A nanobody against a DUF2294 domain-containing protein

A glycine lies just past the end of a helix in the target, a DUF2294 domain-containing protein from Solirubrobacterales. Having no side chain, it leaves the backbone open at the start of a loop that continues with two arginines. The starting nanobody (VHH) binds across this junction in the model. All structures here are computational predictions, and every outcome comes from evaluating their binding interfaces, with nothing measured.

Target sequence, possibly one domain of the protein: MSSAQPAAPDRGSPRSAIANAVVRLHAEHYGRGPTRARAHLGDDHVLVVLEDVLTVAERTLVRHGHGDKVKAARESFNDALRGEFVAAVEGIIGRRVRACLCQLHLEPEVAMELFMLEPAA

Starting nanobody: QVQLVETGGGLVQAGGSLRLSCATSGFTLSDKGAGWYRQAPGKERELVASINSLAQARYADSVKGRFTISRDNAKNTISLEMNSLKPDDTAVYYCNIYGLRRRGGDNWGQGTQVTVSS

Predicted structure:
């Protein structure tokens, strides 16, 4: 049975599933997820852009001059949970992820998670 | 204990059919992506077909229309139905389940040999 997917570009149907999975993982591990998430699918990558990512406690630390500690903690978090993010994306996209790169910008609050895919056949 | 076992290979005449099976155990298959790969002597391993957790499939151009990848989460299997086989399909076939990598690498099984004769 063929999929009843919309007439958007072929990569459009998994976008919301990926964004939702990434938000859910953030919420599970931080107690809240980013309020905006957008997935962008290319031929060789998946990019997820996240906004409003920090918890109240983290924002408090940033306001009081501890932004570098917030970034370092988020980096450690991403390292520890990289496997879960990669597995979620691989499950939805059906291609192996060969690299995952994460970056957090504090002002404005923007994070990106870039998943480089193994070449298509 | 995570296990992947490929079976179903063999010798078949051109135009024939085979069904490969990848039996999995020791993890939850239902939320994982998977693929079938093949490697002929002297060549690099290549992706033949992949399938996501929603059972949506992708195929290499060389096998499109002839091969069908499927999943049975209740039986913990990923299958590859191969029809209209050609001598160029001769290779060792491997399954790979995405998201099982430990830090530093992937694991590949022994695979199953498919030989297509004229």
């Amino acid at each position: 049975m063929s999929s009843a997917q919309p007439a958007a570009p072929d990569r459009g149907s998994p976008r919301s599933a990926i964004a939702n999975a990434v938000v859910r993982l953030h919420a599970e591990h931080y107690g809240r997820g980013p309020t905006r998430a957008r997935a962008h699918l290319g031929d060789d990558h998946v990019l997820v852009v996240l906004e409003d990512v920090l918890t109240v406690a983290e924002r408090t630390l940033v306001r009081h001059g501890h932004g570098d500690k917030v970034k370092a903690a988020r980096e450690s978090f991403n390292d520890a949970l990289r496997g879960e993010f990669v597995a979620a994306v691989e499950g939805i996209i059906g291609r192996r992820v060969r690299a995952c790169l994460c970056q957090l910008h504090l002002e404005p609050e923007v994070a990106m998670e870039l998943f480089m895919l193994e070449p298509a056949a | 204990q995570v296990q992947l076992v490929e079976t179903g290979g063999g010798l078949v005449q051109a135009g024939g059919s085979l069904r490969l099976s990848c039996a999995t155990s020791g993890f939850t298959l239902s939320d994982k992506g998977a693929g079938w790969y093949r490697q002929a002597p002297g060549k690099e391993r290549e992706l033949v077909a992949s399938i996501n957790s929603l059972a949506q499939a992708r195929y290499a151009d060389s096998v499109k229309g002839r091969f069908t990848i499927s999943r049975d989460n209740a039986k913990n299997t990923i299958s590859l139905e191969m029809n209209s086989l050609k001598p160029d399909d001769t290779a060792v076939y491997y399954c790979n389940i995405y998201g099982l990598r430990r830090r530093g690498g992937d694991n590949w099984g022994q695979g199953t040999q498919v030989t297509v004769s004229s």

Residues are numbered sequentially along each chain, not by an antibody scheme, and every swap is in the binder.

At the start, binder CDR2 hydrogen-bonds to the target's backbone: Ser50 to Gly94, Asn52 to Ile92 and Ser53 to Gly91. In CDR3, Tyr98 packs against target Glu90, Gly94, Arg95 and Arg96, and the backbone of Gly99 bonds to Glu90. Binder Arg101 forms a salt bridge with target Glu90 and bonds to the backbone of Val97, while binder Asp106 pairs with target Arg96. Like charges also meet, with binder Arg58 near target Arg95 and binder Arg101 near target Arg96.

Trial 1 makes p.Gly33Asp in CDR1, and predicted affinity decreases. The glycine only grazes target Glu90 and Gly91, and with aspartate the complex cannot be modelled confidently. The new side chain probably lacks room, and it may also be repelled by Glu90. The starting design stays.

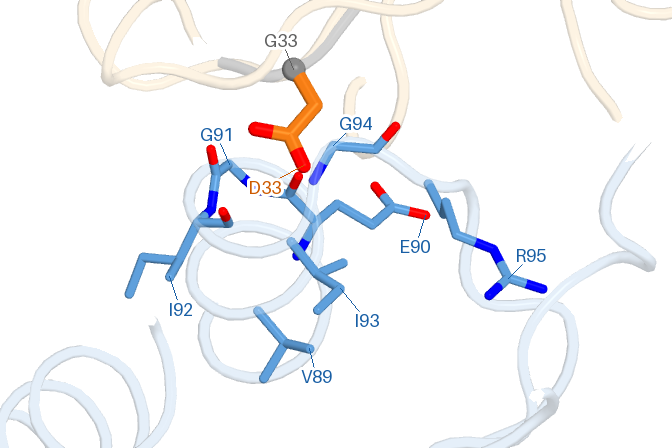
The p.Gly33Asp variant is laid onto the earlier pose near target Glu90, Gly91 and Gly94, with the old side chain gray, the new one orange and target residues blue. Each close-up shows one of several predicted models, with close polar atoms joined by dashes; the discussion ignores those that don't recur across predictions.

In trial 2, p.Asn52Tyr in CDR2 is disfavored by the calculation. Asparagine both rests against target Ile92 and hydrogen-bonds to its backbone, whereas tyrosine yields no reliable binding mode. A long aromatic side chain is probably unable to replace a short amide at such close range, and Asn52 is retained.

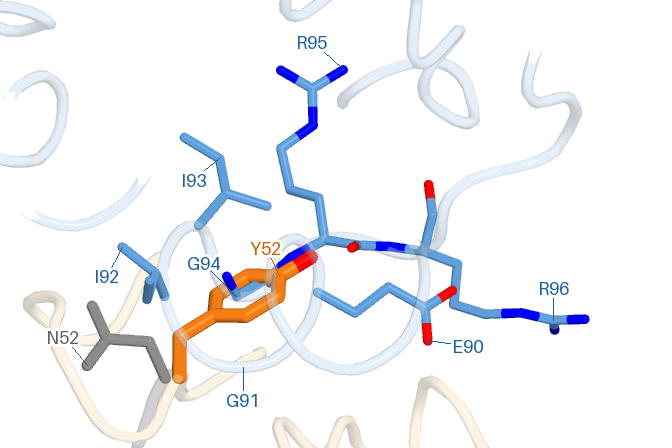
The p.Asn52Tyr variant is overlaid on the earlier pose beside target Gly91, Ile92 and Ile93.

Trial 3 combines p.Gln56Arg in CDR2 with p.Tyr98Phe in CDR3, for a predicted gain. Gln56 only brushes target Gln5, and the arginine finds no lasting partner. Phe98 covers the same target residues as the tyrosine (Glu90, Gly94, Arg95 and Arg96), so that packing does not need the hydroxyl. Binder Arg58 also acquires a hydrogen bond to the backbone of target Ile93. Neither swap can be credited alone, and both are carried into the best design so far.

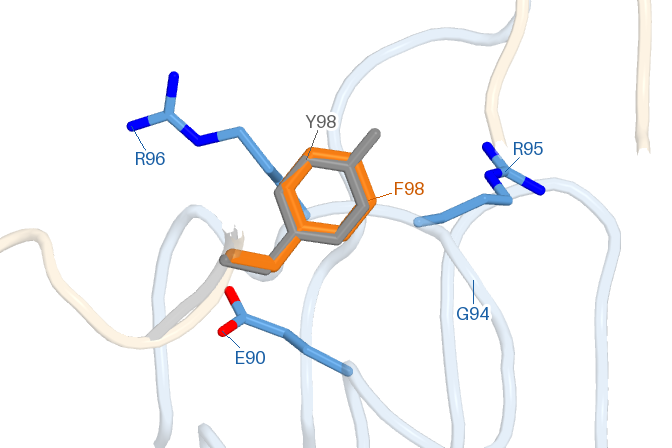
The p.Tyr98Phe swap is shown with target Glu90, Gly94, Arg95 and Arg96.

Trial 4, p.Tyr59Asp in CDR2, leaves predicted affinity about the same. The tyrosine has no consistent contact with the target, and the aspartate just reaches its terminal Ala121. Elsewhere, binder Arg58 comes near the like charge of target Arg95, and binder Tyr37 loses a hydrogen bond to target Glu118. The swap is not kept.

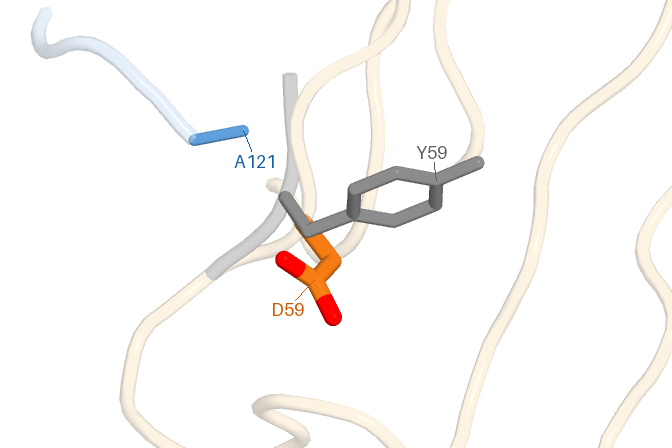
The p.Tyr59Asp swap is shown with target Ala121.

In trial 5, p.Gly33Ala is computed to be favorable. Where glycine hardly meets the target, alanine packs against target Gly91 and Gly94. Binder Asn96 also gains a hydrogen bond to target Arg96, although the bond from binder Tyr37 to target Glu118 is lost. A methyl group seems to fill the shallow space over these glycines without the bulk or charge of aspartate. Ala33 joins the best design so far.

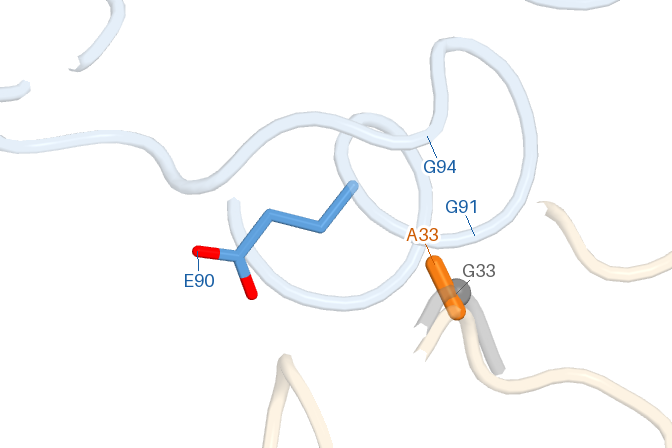
The p.Gly33Ala swap is shown with target Glu90, Gly91 and Gly94.

Trial 6 tries p.Ala55Gly in CDR2, and the calculation is essentially indifferent. Neither residue holds a contact with the target, so removing the methyl group takes nothing evident from the interface. Ala55 stays.

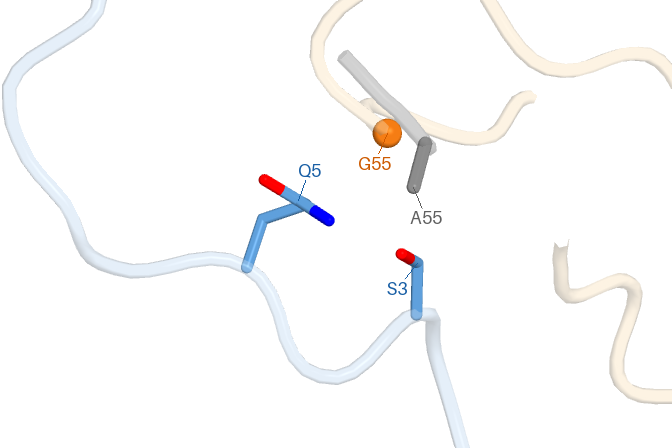
The p.Ala55Gly swap is shown with target Ser3 and Gln5.

Trial 7 returns to p.Tyr59Asp, now with Ala33 present, and predicted affinity increases. Tyrosine and aspartate each make only glancing contact with target Ala121, and binder Arg58 again approaches target Arg95. These contacts do not explain the gain. The difference from trial 4 may reflect the new background or variation between predictions. Asp59 is carried forward.

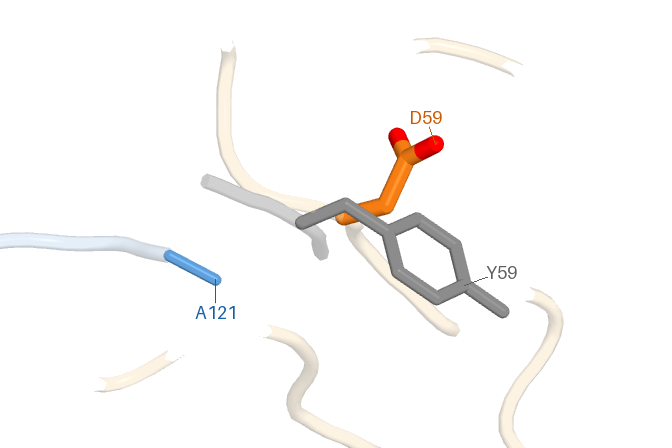
The p.Tyr59Asp swap is drawn beside target Ala121.

In trial 8, p.Ser53Asn in CDR2 is favored by the calculation. Both residues make a backbone-to-backbone hydrogen bond with target Gly91. Serine's additional bond to that backbone gives way to asparagine's packing against the glycine. A slightly larger, still neutral side chain may cover this exposed helix end better. Asn53 becomes part of the best design so far.

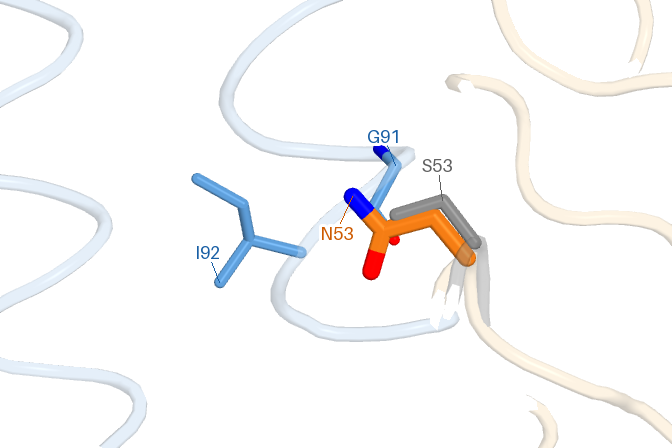
The p.Ser53Asn swap is shown with target Gly91 and Ile92.

Trial 9 introduces p.Phe98Leu and brings a large predicted loss. Phenylalanine spans target Glu90, Gly94, Arg95 and Arg96, while the leucine variant has no dependable pose. Hydrophobicity alone appears insufficient. A flat ring can lie over a glycine and along the stems of long charged side chains, which a branched aliphatic group does less well. Phe98 stays.

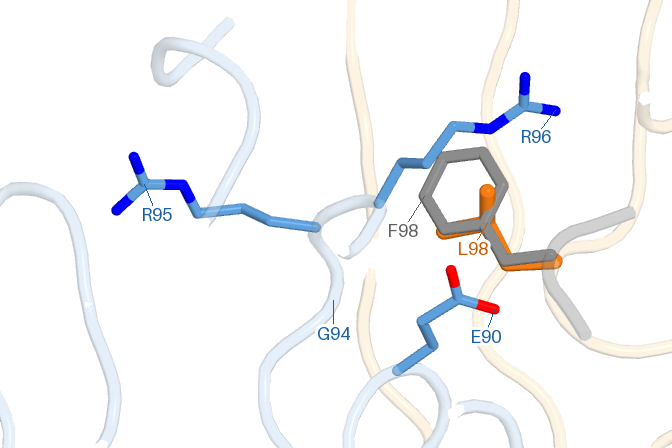
The p.Phe98Leu swap is shown with target Glu90, Gly94, Arg95 and Arg96.

With p.Phe98Ile in trial 10, predicted affinity decreases sharply. The ring's packing gives way to an uncertain complex, so no new contacts can be assigned. Isoleucine branches closer to the backbone than leucine does, but it likewise lacks a broad, flat face, which may be the shared problem. The swap is dropped.

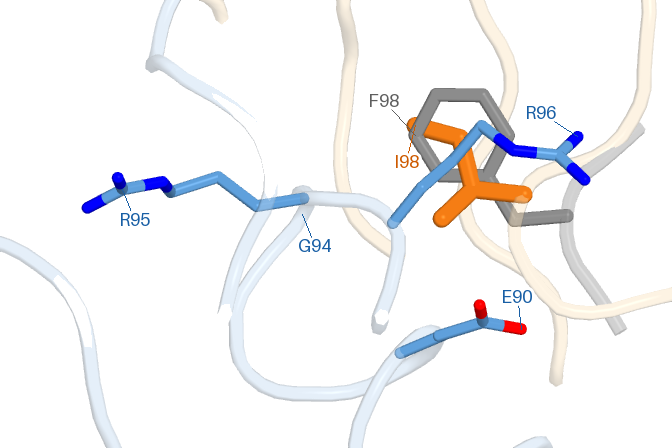
The p.Phe98Ile variant is laid onto the earlier pose at target Glu90, Gly94, Arg95 and Arg96.

Trial 11, p.Asn53Asp, is computed to be strongly unfavorable. Aspartate keeps the backbone hydrogen bond and the packing with target Gly91, and it even adds a salt bridge to target Arg11, so the contacts do not account for the loss. One possibility is that a carboxylate is costly among the backbone carbonyls at a helix's C-terminal end, where neutral serine and asparagine can donate hydrogen bonds. Asn53 stays.

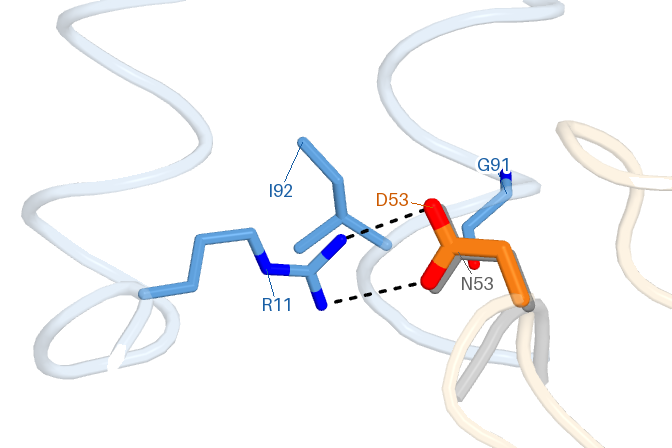
The p.Asn53Asp swap is shown with target Arg11, Gly91 and Ile92.

In trial 12, p.Ala33Val produces a large predicted loss. Alanine fits against target Gly91 and Gly94, but with valine the model settles on no trustworthy arrangement. Because valine is uncharged, this result and the earlier aspartate together suggest a size limit of about one methyl group. Ala33 is retained.

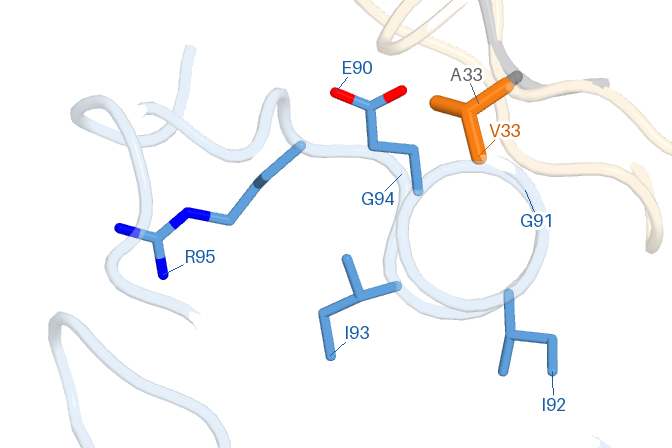
The p.Ala33Val variant is overlaid on the earlier pose near target Glu90, Gly91 and Gly94.

Trial 13 makes p.Phe98Gln, which the calculation strongly disfavors. Glutamine could in principle hydrogen-bond to the charged target residues that phenylalanine packs against, yet no confident complex emerges. A flexible polar chain seems no better a substitute for the ring than the aliphatic ones, and the swap is discarded.

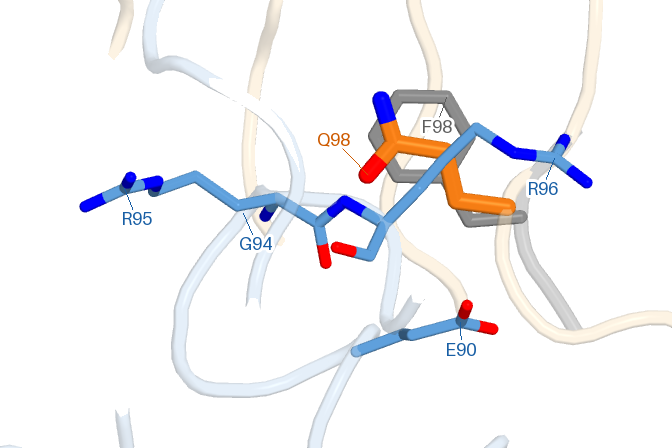
The p.Phe98Gln variant is set on the earlier pose with target Glu90, Gly94, Arg95 and Arg96.

For p.Asn53Tyr in trial 14, predicted affinity decreases steeply. Asparagine sits directly on target Gly91, backbone bonded to backbone, and the tyrosine variant cannot be placed with confidence. The ring is probably too bulky for so close an approach. The best design so far is unchanged.

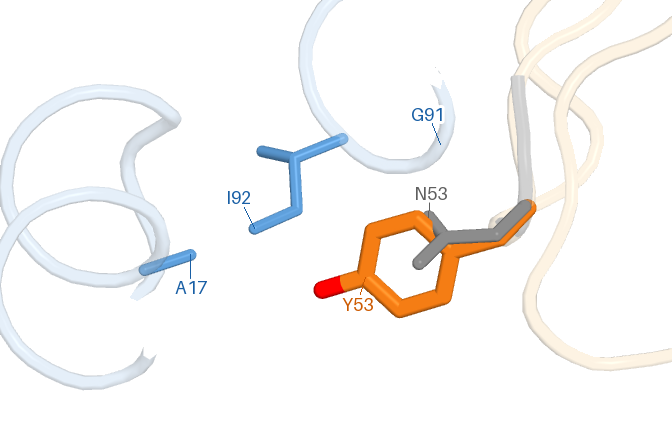
The p.Asn53Tyr variant is laid onto the earlier pose near target Ala17, Gly91 and Ile92.

Trial 15 pairs p.Ala33Ile with p.Phe98Tyr and is computed to be very unfavorable. The original alanine and phenylalanine both pack on target Gly94 and nearby residues, and the double variant has no reliable pose. The swaps are not separated here. Isoleucine is the likelier cause, since the smaller valine already gives a large predicted loss at position 33 and tyrosine packs at position 98 in the starting design. Neither is kept.

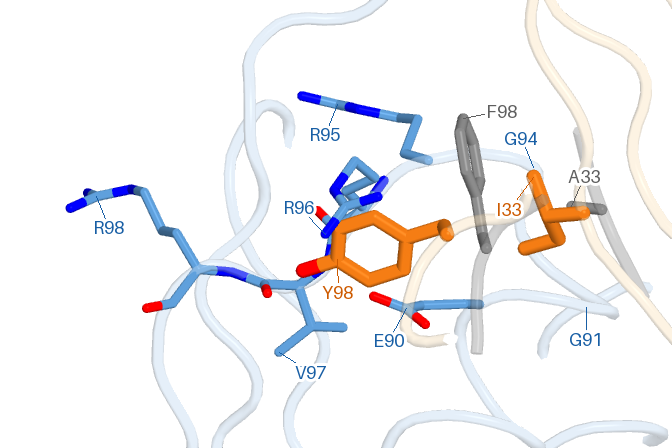
The variant with p.Ala33Ile and p.Phe98Tyr is overlaid on the earlier pose near target Glu90, Gly91, Gly94, Arg95 and Arg96.

Trial 16 combines p.Asp31Glu in CDR1 with p.Gly99Asn in CDR3, for a large predicted loss. Either acid at position 31 only skims target Gly91. At position 99, glycine's backbone bond to target Glu90 is replaced by asparagine's bond to the backbone of target Gly83 and packing on Ala87. Binder Arg101 also loses its salt bridge to Glu90. Losing this hold on the glutamate is a plausible cause, though neither swap is tested alone. Both are dropped.

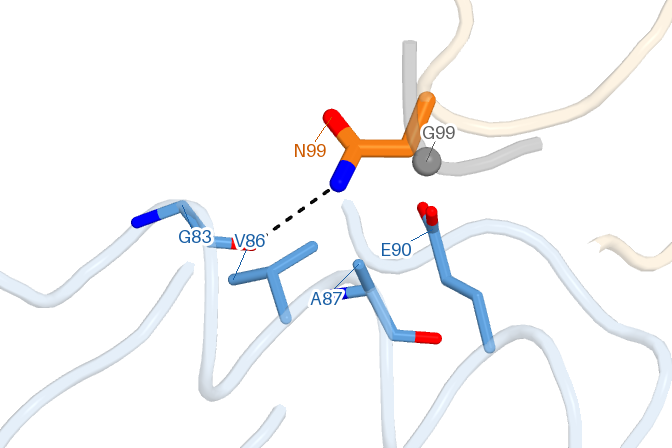
The p.Gly99Asn swap is shown with target Gly83, Val86, Ala87 and Glu90.

In trial 17, p.Phe98Val is heavily disfavored by the calculation. Valine still packs on target Gly94 and Arg95 but no longer on Glu90 or Arg96, and the pose shifts. Binder Asn52 gains packing on target Ile92, while binder Gly99 loses its bond to target Glu90 and binder Asp106 loses its salt bridge to target Arg96. This suggests that the ring also holds the surrounding CDR3 contacts in register. Phe98 stays.

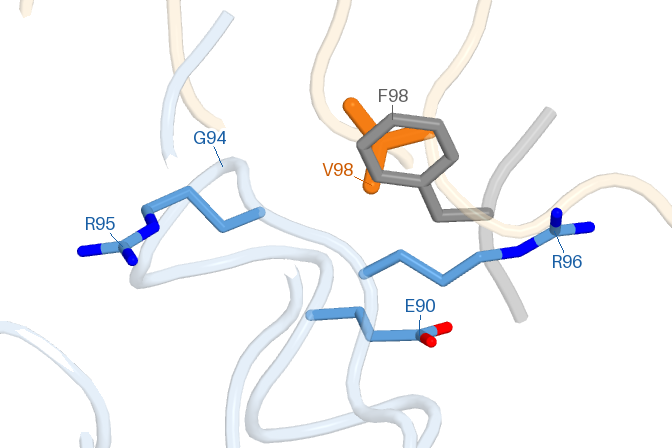
The p.Phe98Val swap is shown with target Glu90, Gly94, Arg95 and Arg96.

Trial 18, p.Arg56Phe, is computed to be roughly neutral. Arginine lightly touches target Pro14, and phenylalanine makes no persistent contact. Tolerance of such different side chains suggests that this position contributes little. Arg56 stays.

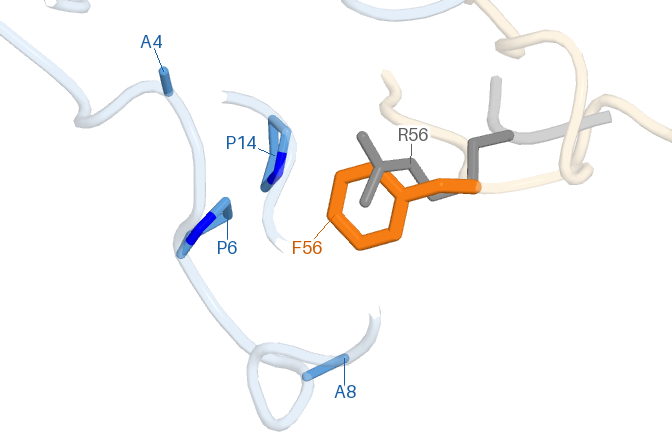
The p.Arg56Phe swap is shown with target Ala4, Pro6, Ala8 and Pro14.

The best design overall is the one from trial 8, carrying p.Gly33Ala, p.Ser53Asn, p.Gln56Arg, p.Tyr59Asp and p.Tyr98Phe. Its predicted affinity is far higher than that of the starting design, and its interface is modelled with confidence.

Final nanobody: QVQLVETGGGLVQAGGSLRLSCATSGFTLSDKAAGWYRQAPGKERELVASINNLARARDADSVKGRFTISRDNAKNTISLEMNSLKPDDTAVYYCNIFGLRRRGGDNWGQGTQVTVSS

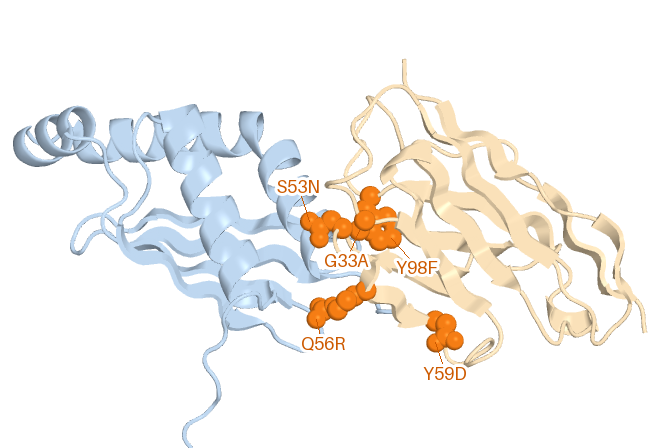
The whole final complex is shown with the target pale blue, the binder pale orange and the side chains that differ from the start as orange spheres.

Against this target, the predictions favor a close fit over the helix end and loop from Glu90 to Arg96. Binder position 98 calls for an aromatic ring, with phenylalanine in the best design, while leucine, isoleucine, valine and glutamine all bring large predicted losses. Position 33 does best with alanine over target Gly91 and Gly94, and the larger residues tried there are disfavored. Positions 52 and 53 suit compact, neutral polar residues next to the backbone of target Ile92 and Gly91. Asparagine is preferred at both, with tyrosine to be avoided at either and aspartate at 53, even when it offers a salt bridge.

The models also support keeping binder Gly99 and Arg101 on target Glu90, and binder Asp106 on target Arg96, though none is swapped in isolation. At the edge, binder Leu47, Arg58 and Ala60 pack on target Ala121, with Arg58 also reaching Ala120, but their importance is untested. Aspartate at binder position 59 is favored in only one of two backgrounds, and positions 55 and 56 appear permissive.